Engineer: The target is a PsbP C-terminal domain-containing protein from Candidatus Komeilibacteria, or possibly one domain of it: MAAVITGCRQQPIVQQDRSNSGQRVEINTDSSLPSEKQEIQEEVRVVFGSYDEAFRFTGSIPNKYQVEYIPEIRSINIYDQSAGGSTAREQSQIFIRFFTASTFLTLPTVDILKREETTFKDHAAVRYEIIKKPRVAAFTAQPQWRNERHSLIDIRLSVTSPTTFYVFAYNPDLPAVVFERFMSTIVFDDDR

The starting minibinder has 63 residues: MPQSSSENRAQILRELIQFFYQIKDELLPGDRREIARAIKKGASPEELYRMINRAMARMLARQ

Predicted structure:
């Protein structure tokens, strides 16, 4: 538990102070050398269970991202404050839902364009690409991109009834590599 | 803000009701009836969301 929260990203600011200042200043006469670039994004560890105990996992998000919990539909919106728009829903990058069910619950309202059974950290998972059916009304509790063609992963933590699973969907404008980095940081409480 | 949050909650409830009526004919009859009764009795958004999700899961398990 503590290693997930305190391990990696707590001190990116301090690490820049510590590591770089002495070394690069001393090579000022060699400024013709290729300069080193900082491409590290600062991240923060989020305990998703602190919003709703059903979200029994932690993960890391870029420091510029924020978390909105939507209690009425037990959903988590991870959004980028610098994105266009004025609301967290308009700025949404990743949307997380929790279910206790035996199957993917949005089937009556979506067309499935791609489906792939897989595993995620030793859990059964299914990757989907979906699009909402044309006549289905928009749902303002969710980001608008949920009405467009987009991808998600369905991860099942238990094969017993009732099956608990999470759906992690992401904005089609978010590069897949960014989503997959976020997913790589997920640690389920029950896997500890 | 509290008022925005209260207006958001009311909007979510209206959308859940609208969503239910859009899909109700695909649900199992008992679940459809149970949700309709809950709406008439003033179910909370949280309760309605849970009931709709369970009804959809039961419908899909029968296919």
């Amino acid at each position: 538990m503590a290693a997930v929260i305190t391990g990696c990203r707590q001190q990116p600011i301090v690490q820049q102070d510590r590591s770089n200042s002495g070394q690069r200043v001393e090579i000022n006469t060699d400024s013709s050398l290729p300069s080193e670039k900082q491409e590290i994004q600062e991240e923060v560890r989020v305990v998703f269970g602190s919003y709703d105990e059903a979200f029994r996992f932690t993960g890391s998000i870029p420091n510029k991202y924020q978390v909105e919990y939507i209690p009425e539909i037990r959903s988590i919106n991870i959004y980028d404050q610098s994105a266009g728009g004025s609301t967290a829903r308009e700025q949404s990058q990743i949307f997380i839902r929790f279910f206790t069910a035996s199957t993917f619950l949005t089937l009556p309202t979506v067309d499935i364009l791609k489906r792939e059974e897989t595993t995620f950290k030793d859990h059964a998972a299914v990757r989907y690409e979906i699009i909402k059916k044309p006549r289905v009304a928009a749902f303002t509790a969710q980001p608008q991109w949920r009405n467009e063609r987009h991808s998600l992963i369905d991860i099942r933590l238990s094969v017993t009834s009732p099956t608990t699973f999470y759906v992690f969907a992401y904005n089609p404008d978010l590069p897949a590599v960014v989503f997959e980095r976020f997913m790589s940081t997920i640690v389920f409480d029950d896997d500890r | 803000m509290p008022q925005s949050s209260s207006e958001n909650r009311a909007q979510i409830l209206r959308e859940l009701i609208q969503f239910f009526y859009q899909i109700k004919d695909e649900l199992l009859p008992g679940d459809r009836r149970e949700i309709a009764r809950a709406i008439k009795k003033g179910a909370s958004p949280e309760e309605l969301y849970r009931m709709i999700n369970r009804a959809m899961a039961r419908m899909l398990a029968r296919q």

Where do they meet?

Analyst: Binder helix 1 runs past target E72, T109 and the loop from R135 to A141. Binder helix 3 reaches target E72, I73, R97 and the stretch from T103 to P108. All structures and binding outcomes here come from computation, not measurement.

Engineer: The first mutant is I12R/E46S/A57D. Binder I12 rests against target E72 and A141, binder E46 sits near the like charge of target E72, and binder A57 grazes target A101 and L105. What happens?

Analyst: It is a far poorer predicted binder than the start, with no reliable placement on the target. Putting charges beside nonpolar surfaces may outweigh any relief of repulsion, though the edits cannot be judged separately.

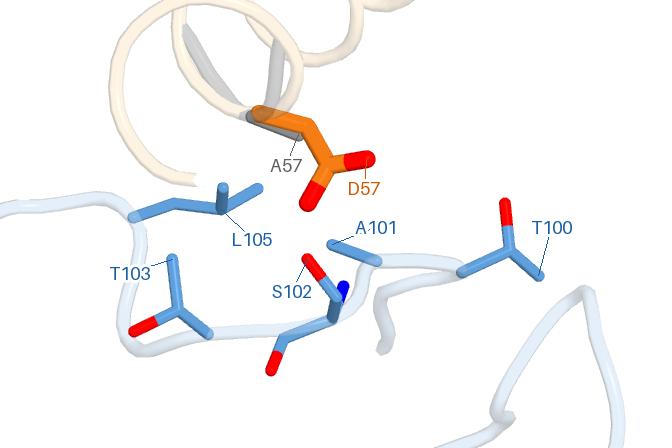
Binder A57D, overlaid on the earlier pose near target A101 and L105, with the old side chain gray, the new one orange and target residues blue. The close-ups each come from a single predicted structure, whose polar contacts are dashed; the text follows the consensus of the predictions, so the two can differ.

Engineer: What about E15R/L16Q/Q18L? Binder E15 lies against target F139 and hydrogen-bonds to T140, binder L16 touches target F139, and binder Q18 brushes target A137.

Analyst: That is a large predicted loss, and the bound arrangement is uncertain. Arginine cannot accept hydrogen bonds as glutamate does, and glutamine may suit the aromatic ring less than leucine.

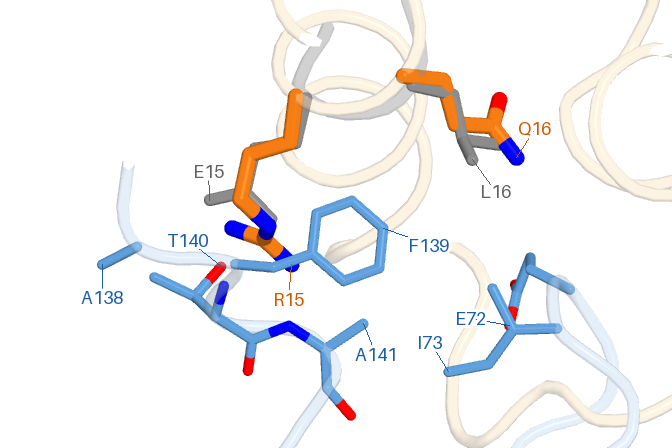
Binder E15R/L16Q, overlaid on the earlier pose near target F139 and T140.

Engineer: And L16Q/E46M/Y49R? Binder L16 and E46 touch target F139 and E72 respectively, while binder Y49 leans on target I73 and hydrogen-bonds to its backbone and to target R97.

Analyst: It is predicted to be severely damaging, leaving no dependable pose. The new arginine might repel target R97, and binder position 16 again gives up a hydrophobic side chain.

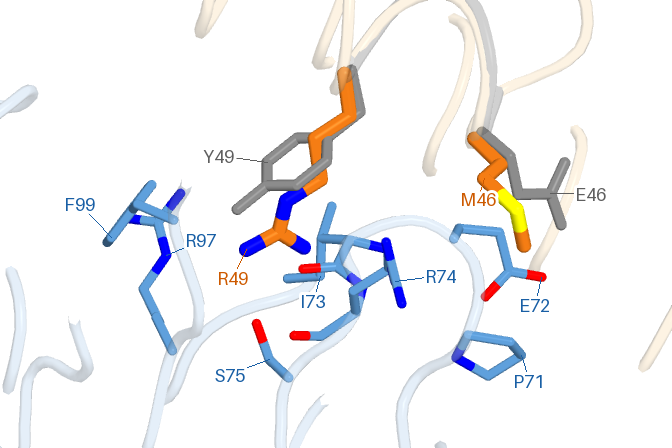
Binder Y49R/E46M, overlaid on the earlier pose near target E72, I73 and R97.

Engineer: E15L/L60V replaces the binder glutamate at target F139 and T140, and the binder leucine against target T103 and L105. How does it fare?

Analyst: It is predicted to diminish binding sharply, with no trustworthy complex to inspect. Leucine's side chain cannot hydrogen-bond to the target loop, and valine may be too short to reach the old partners.

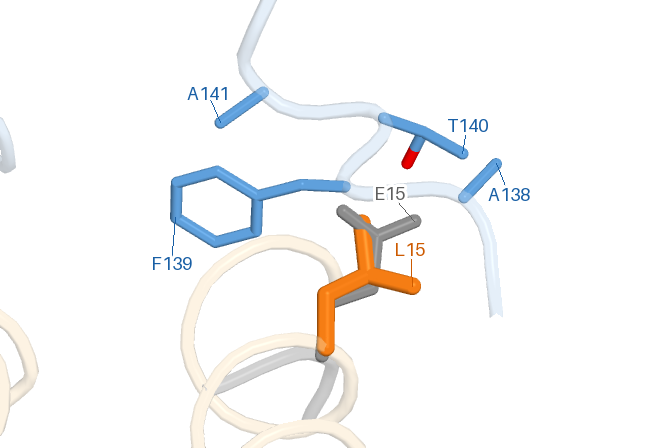
Binder E15L beside target F139, T140 and A141.

Engineer: Take R9Y/E26Q/A57L. Binder R9 forms a salt bridge with target E72, binder E26 has no lasting partner, and binder A57 skims target A101 and L105.

Analyst: This is a much poorer predicted binder, and its position is unresolved. Losing the salt bridge or crowding binder position 57 could be responsible. The start remains the working design.

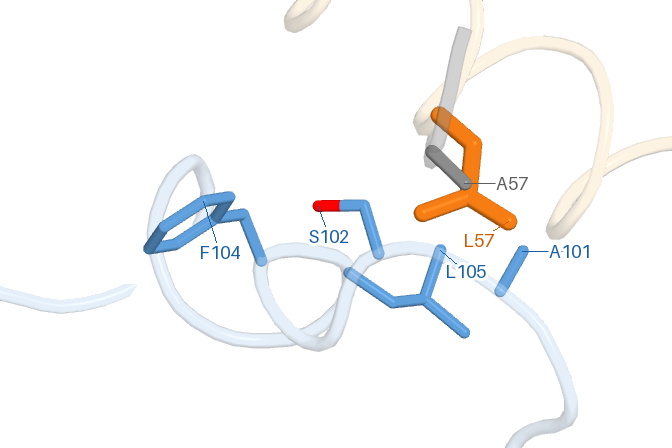
Binder A57L beside target A101 and L105.

Engineer: What of E15D/I23L? Binder E15 contacts target F139 and T140, and binder I23 makes no consistent contact.

Analyst: The pair is predicted to be advantageous and enters the working design. Binder D15 keeps the old contacts and adds a hydrogen bond to the backbone of target A141, while binder L23 reaches target T109. Binder Q11 gains a hydrogen bond to target T140, and binder Q22 loses its bond to target R135. The shorter acid may fit the loop's backbone more closely, but the new leucine contact could matter too.

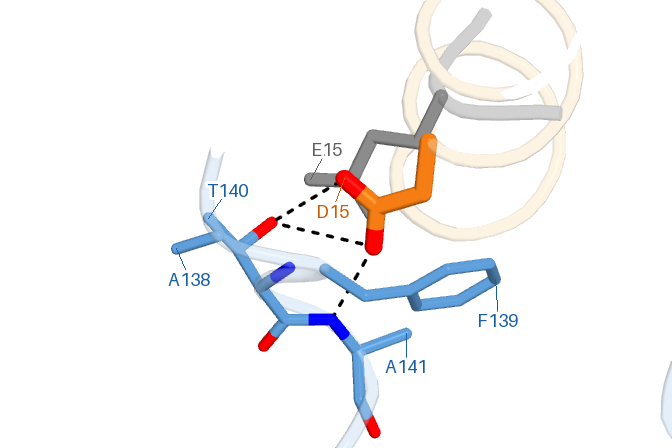
Binder E15D beside target F139, T140 and A141.

Engineer: On that background comes S6P/Y49N. Binder S6 has no regular partner, and binder Y49 hydrogen-bonds to target I73 and R97.

Analyst: This is a predicted gain, and both edits carry forward. Binder N49 touches target I73 without either hydrogen bond, and binder P6 stays unengaged. Binder S4 now hydrogen-bonds to target E72, while binder N8 loses a bond to target R89. Proline may steady the start of helix 1, but the contacts do not clearly explain the gain.

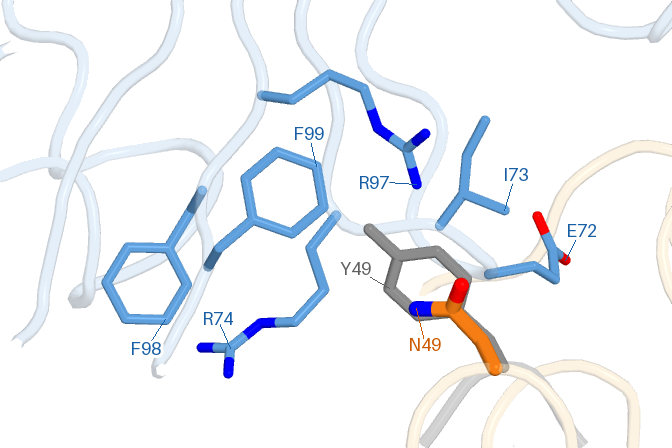
Binder Y49N beside target I73 and R97.

Engineer: How about S4A/L16E? Binder S4 holds target E72 through both backbone and side chain, and binder L16 sits against target F139.

Analyst: It is predicted to diminish binding relative to the working design. Binder A4 only grazes target E72, and binder E16 leaves target F139 for a faint contact with I73. Binder Q11 loses its bond to target T140, although binder N8 regains target R89 and binder A57 meets target A101. Removing the hydroxyl and placing a charge in a nonpolar patch are both plausible costs.

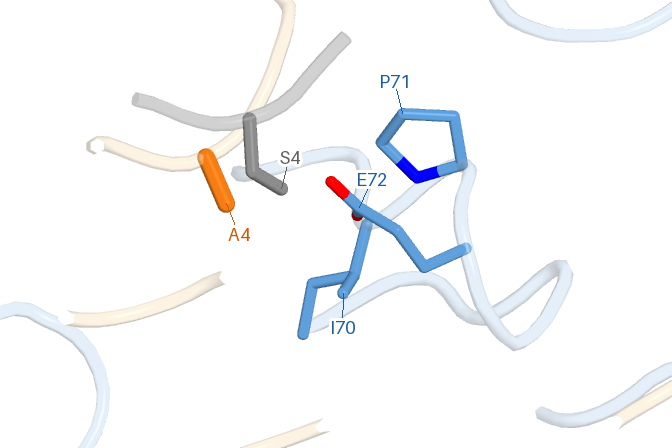
Binder S4A beside target I70, P71 and E72.

Engineer: Consider N8E/N53E/L60E. Binder N8 lightly touches target R89, binder N53 meets target L105, and binder L60 covers target T103, L105 and P108.

Analyst: The result is a predicted loss, despite new polar contacts. Binder E8 pairs with target R89 but approaches the like charge of target E68. Binder E53 lies against target F99 and L105 and hydrogen-bonds to T100. Binder E60 hydrogen-bonds to target S102 and T103 but abandons L105 and P108. Those bonds may not repay the repulsion and lost hydrophobic contact.

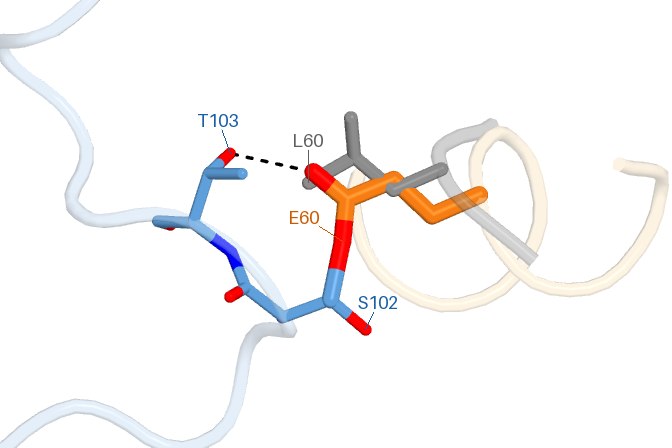
Binder L60E near target S102 and T103, with the old binder overlaid on the new pose.

Engineer: And F19L/Q22D/N53E? Binder F19 touches target T109, binder Q22 now lies along target V136 and A137, and binder N53 meets target L105.

Analyst: This mutant is predicted to boost binding and becomes the working design. Binder L19 only brushes target T109 and F139. Binder D22 hydrogen-bonds to the backbone of target A137 and, through its own backbone, to target R135. Binder E53 touches target F99 and L105, this time forming a salt bridge with R97. Binder E26 also pairs with target R135 and binder L23 reaches target P108, while binder M56 leaves target L105. Matching acids to the target's arginines probably helps, though no single edit can take the credit.

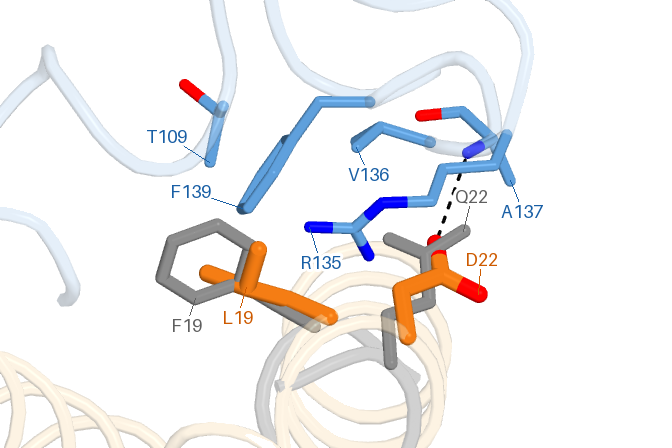
Binder Q22D/F19L beside target T109, R135, A137 and F139.

Engineer: What does E53D/M56Y do? Binder E53 has those contacts with target R97, F99 and L105, and binder M56 rests on target P108.

Analyst: It is predicted to be highly damaging, and the binder shifts. Binder D53 trades its partners for target A101. Binder Y56 spreads over target S102, L105, T106 and P108 and hydrogen-bonds to the L107 backbone, but binder Q11 and L16 lose target T140 and F139. The shorter acid may fall short of the arginine, or the bulky ring may lever helix 1 away.

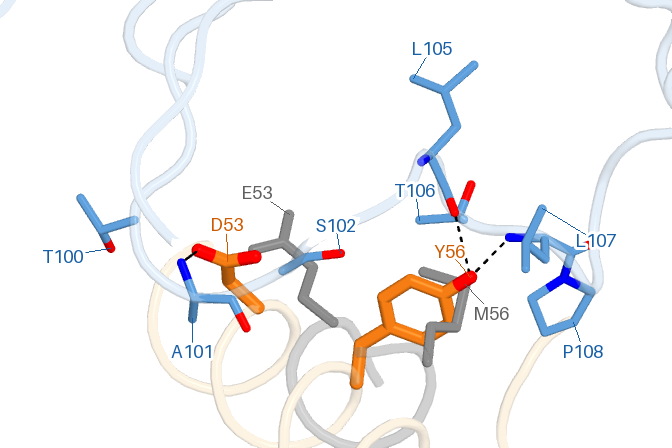
Binder E53D/M56Y beside target A101, L105, L107 and P108.

Engineer: Then L16I/E53K/M59V? Binder L16 contacts target F139, binder E53 pairs with target R97, and binder M59 touches target P108.

Analyst: The predicted loss is large. Binder I16 loses target F139 and scarcely reaches I73, binder K53 retains only target F99, and binder V59 has no stable contact. Charge reversal near target R97 is a likely cost, and the β-branched replacements also have less reach and tend to suit helices less.

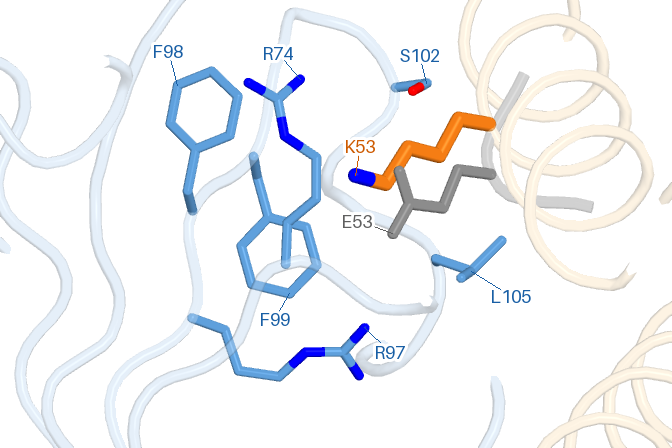
Binder E53K beside target R97, F99 and L105.

Engineer: How does N8E/E53Q compare? Binder N8 grazes target R89, and binder E53 engages target R97, F99 and L105.

Analyst: It is predicted to be tolerated, with about the same outcome, so the working design stays. Binder Q53 keeps target F99 and L105 without the salt bridge, while binder E8 pairs with target R89 near target E68. Either the bridge to target R97 is dispensable or the new one compensates.

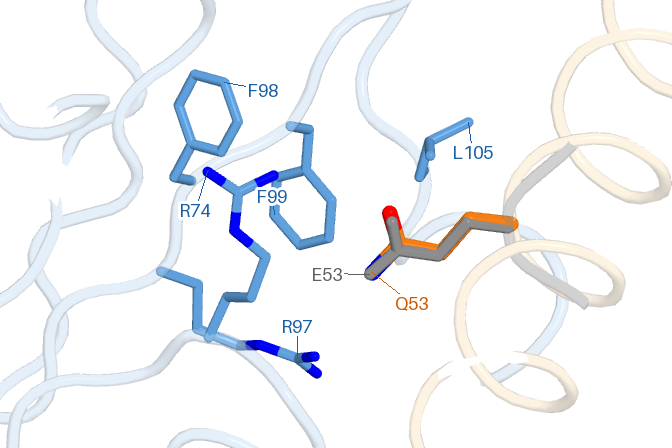
Binder E53Q beside target R97, F99 and L105.

Engineer: What about D15L/L19N? Binder D15 hydrogen-bonds to target T140 and A141 and touches F139, while binder L19 skims target T109 and F139.

Analyst: This is a far poorer predicted binder, with a shifted pose. Binder L15 keeps only target F139, and binder N19 brushes target V136 and F139. Binder Q11 and L16 also lose their hold on that loop. As with E15L, removing the acid's hydrogen bonds seems the likeliest cause, although neither mutant isolates it.

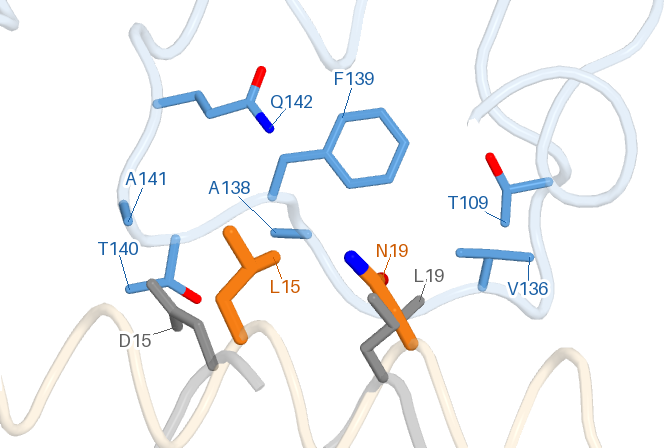
Binder D15L/L19N beside target V136, F139, T140 and A141.

Engineer: And R9I/N49Q? Binder R9 pairs with target E72, and binder N49 sits against target I73.

Analyst: It is predicted to diminish binding greatly. Binder I9 touches target E72 without a salt bridge, and binder Q49 only skims target E72, I73 and R97. Binder Q11 and I12 gain contacts, but target E72 loses binder P45 and the backbone bond from binder S4. A loosened network around that target acid may explain the loss.

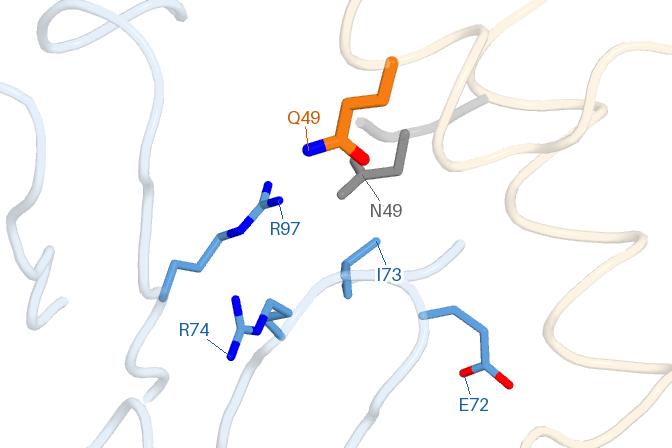
Binder N49Q beside target E72, I73 and R97.

Engineer: Which design comes out best overall?

Analyst: The one carrying S6P/E15D/F19L/Q22D/I23L/Y49N/N53E, a far better predicted binder than the start, with a confidently modelled interface: MPQSSPENRAQILRDLIQLFYDLKDELLPGDRREIARAIKKGASPEELNRMIERAMARMLARQ

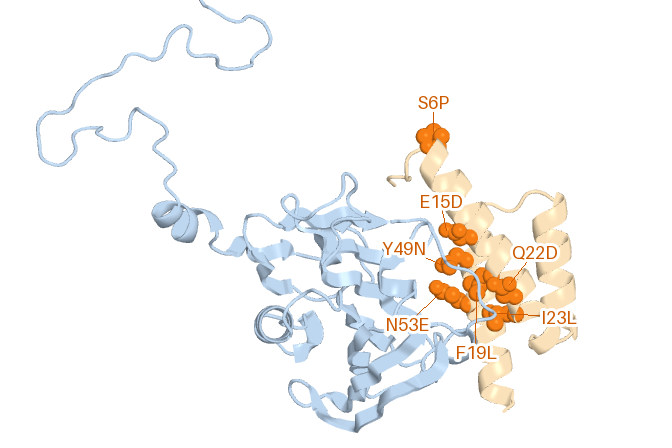
The final complex, with the target pale blue, the binder pale orange and side chains that differ from the start as orange spheres.

Engineer: So what does this target want from a binder?

Analyst: Since the edits come in groups, preferences at single positions are inferences. On binder helix 1, the predictions favor R9 opposite target E72, supported by the nearby binder S4. They favor a short acid at binder position 15 for target T140 and A141, flanked by hydrophobic binder I12 and L16. Further along, binder D22 and E26 suit target A137 and R135, and binder L23 suits target P108 and T109.

On helix 3, they favor compact binder N49 at target I73, and glutamate, or perhaps glutamine, at binder position 53 to span target F99 and L105. Binder M56, M59 and L60 supply nonpolar cover around target P108.

They disfavor mutants that remove the charge at binder position 9 or 15, replace L16, put aspartate or lysine at 53, or shorten or charge that nonpolar cover. Extra hydrogen bonds bring no assured predicted gain when existing contacts are given up to make them.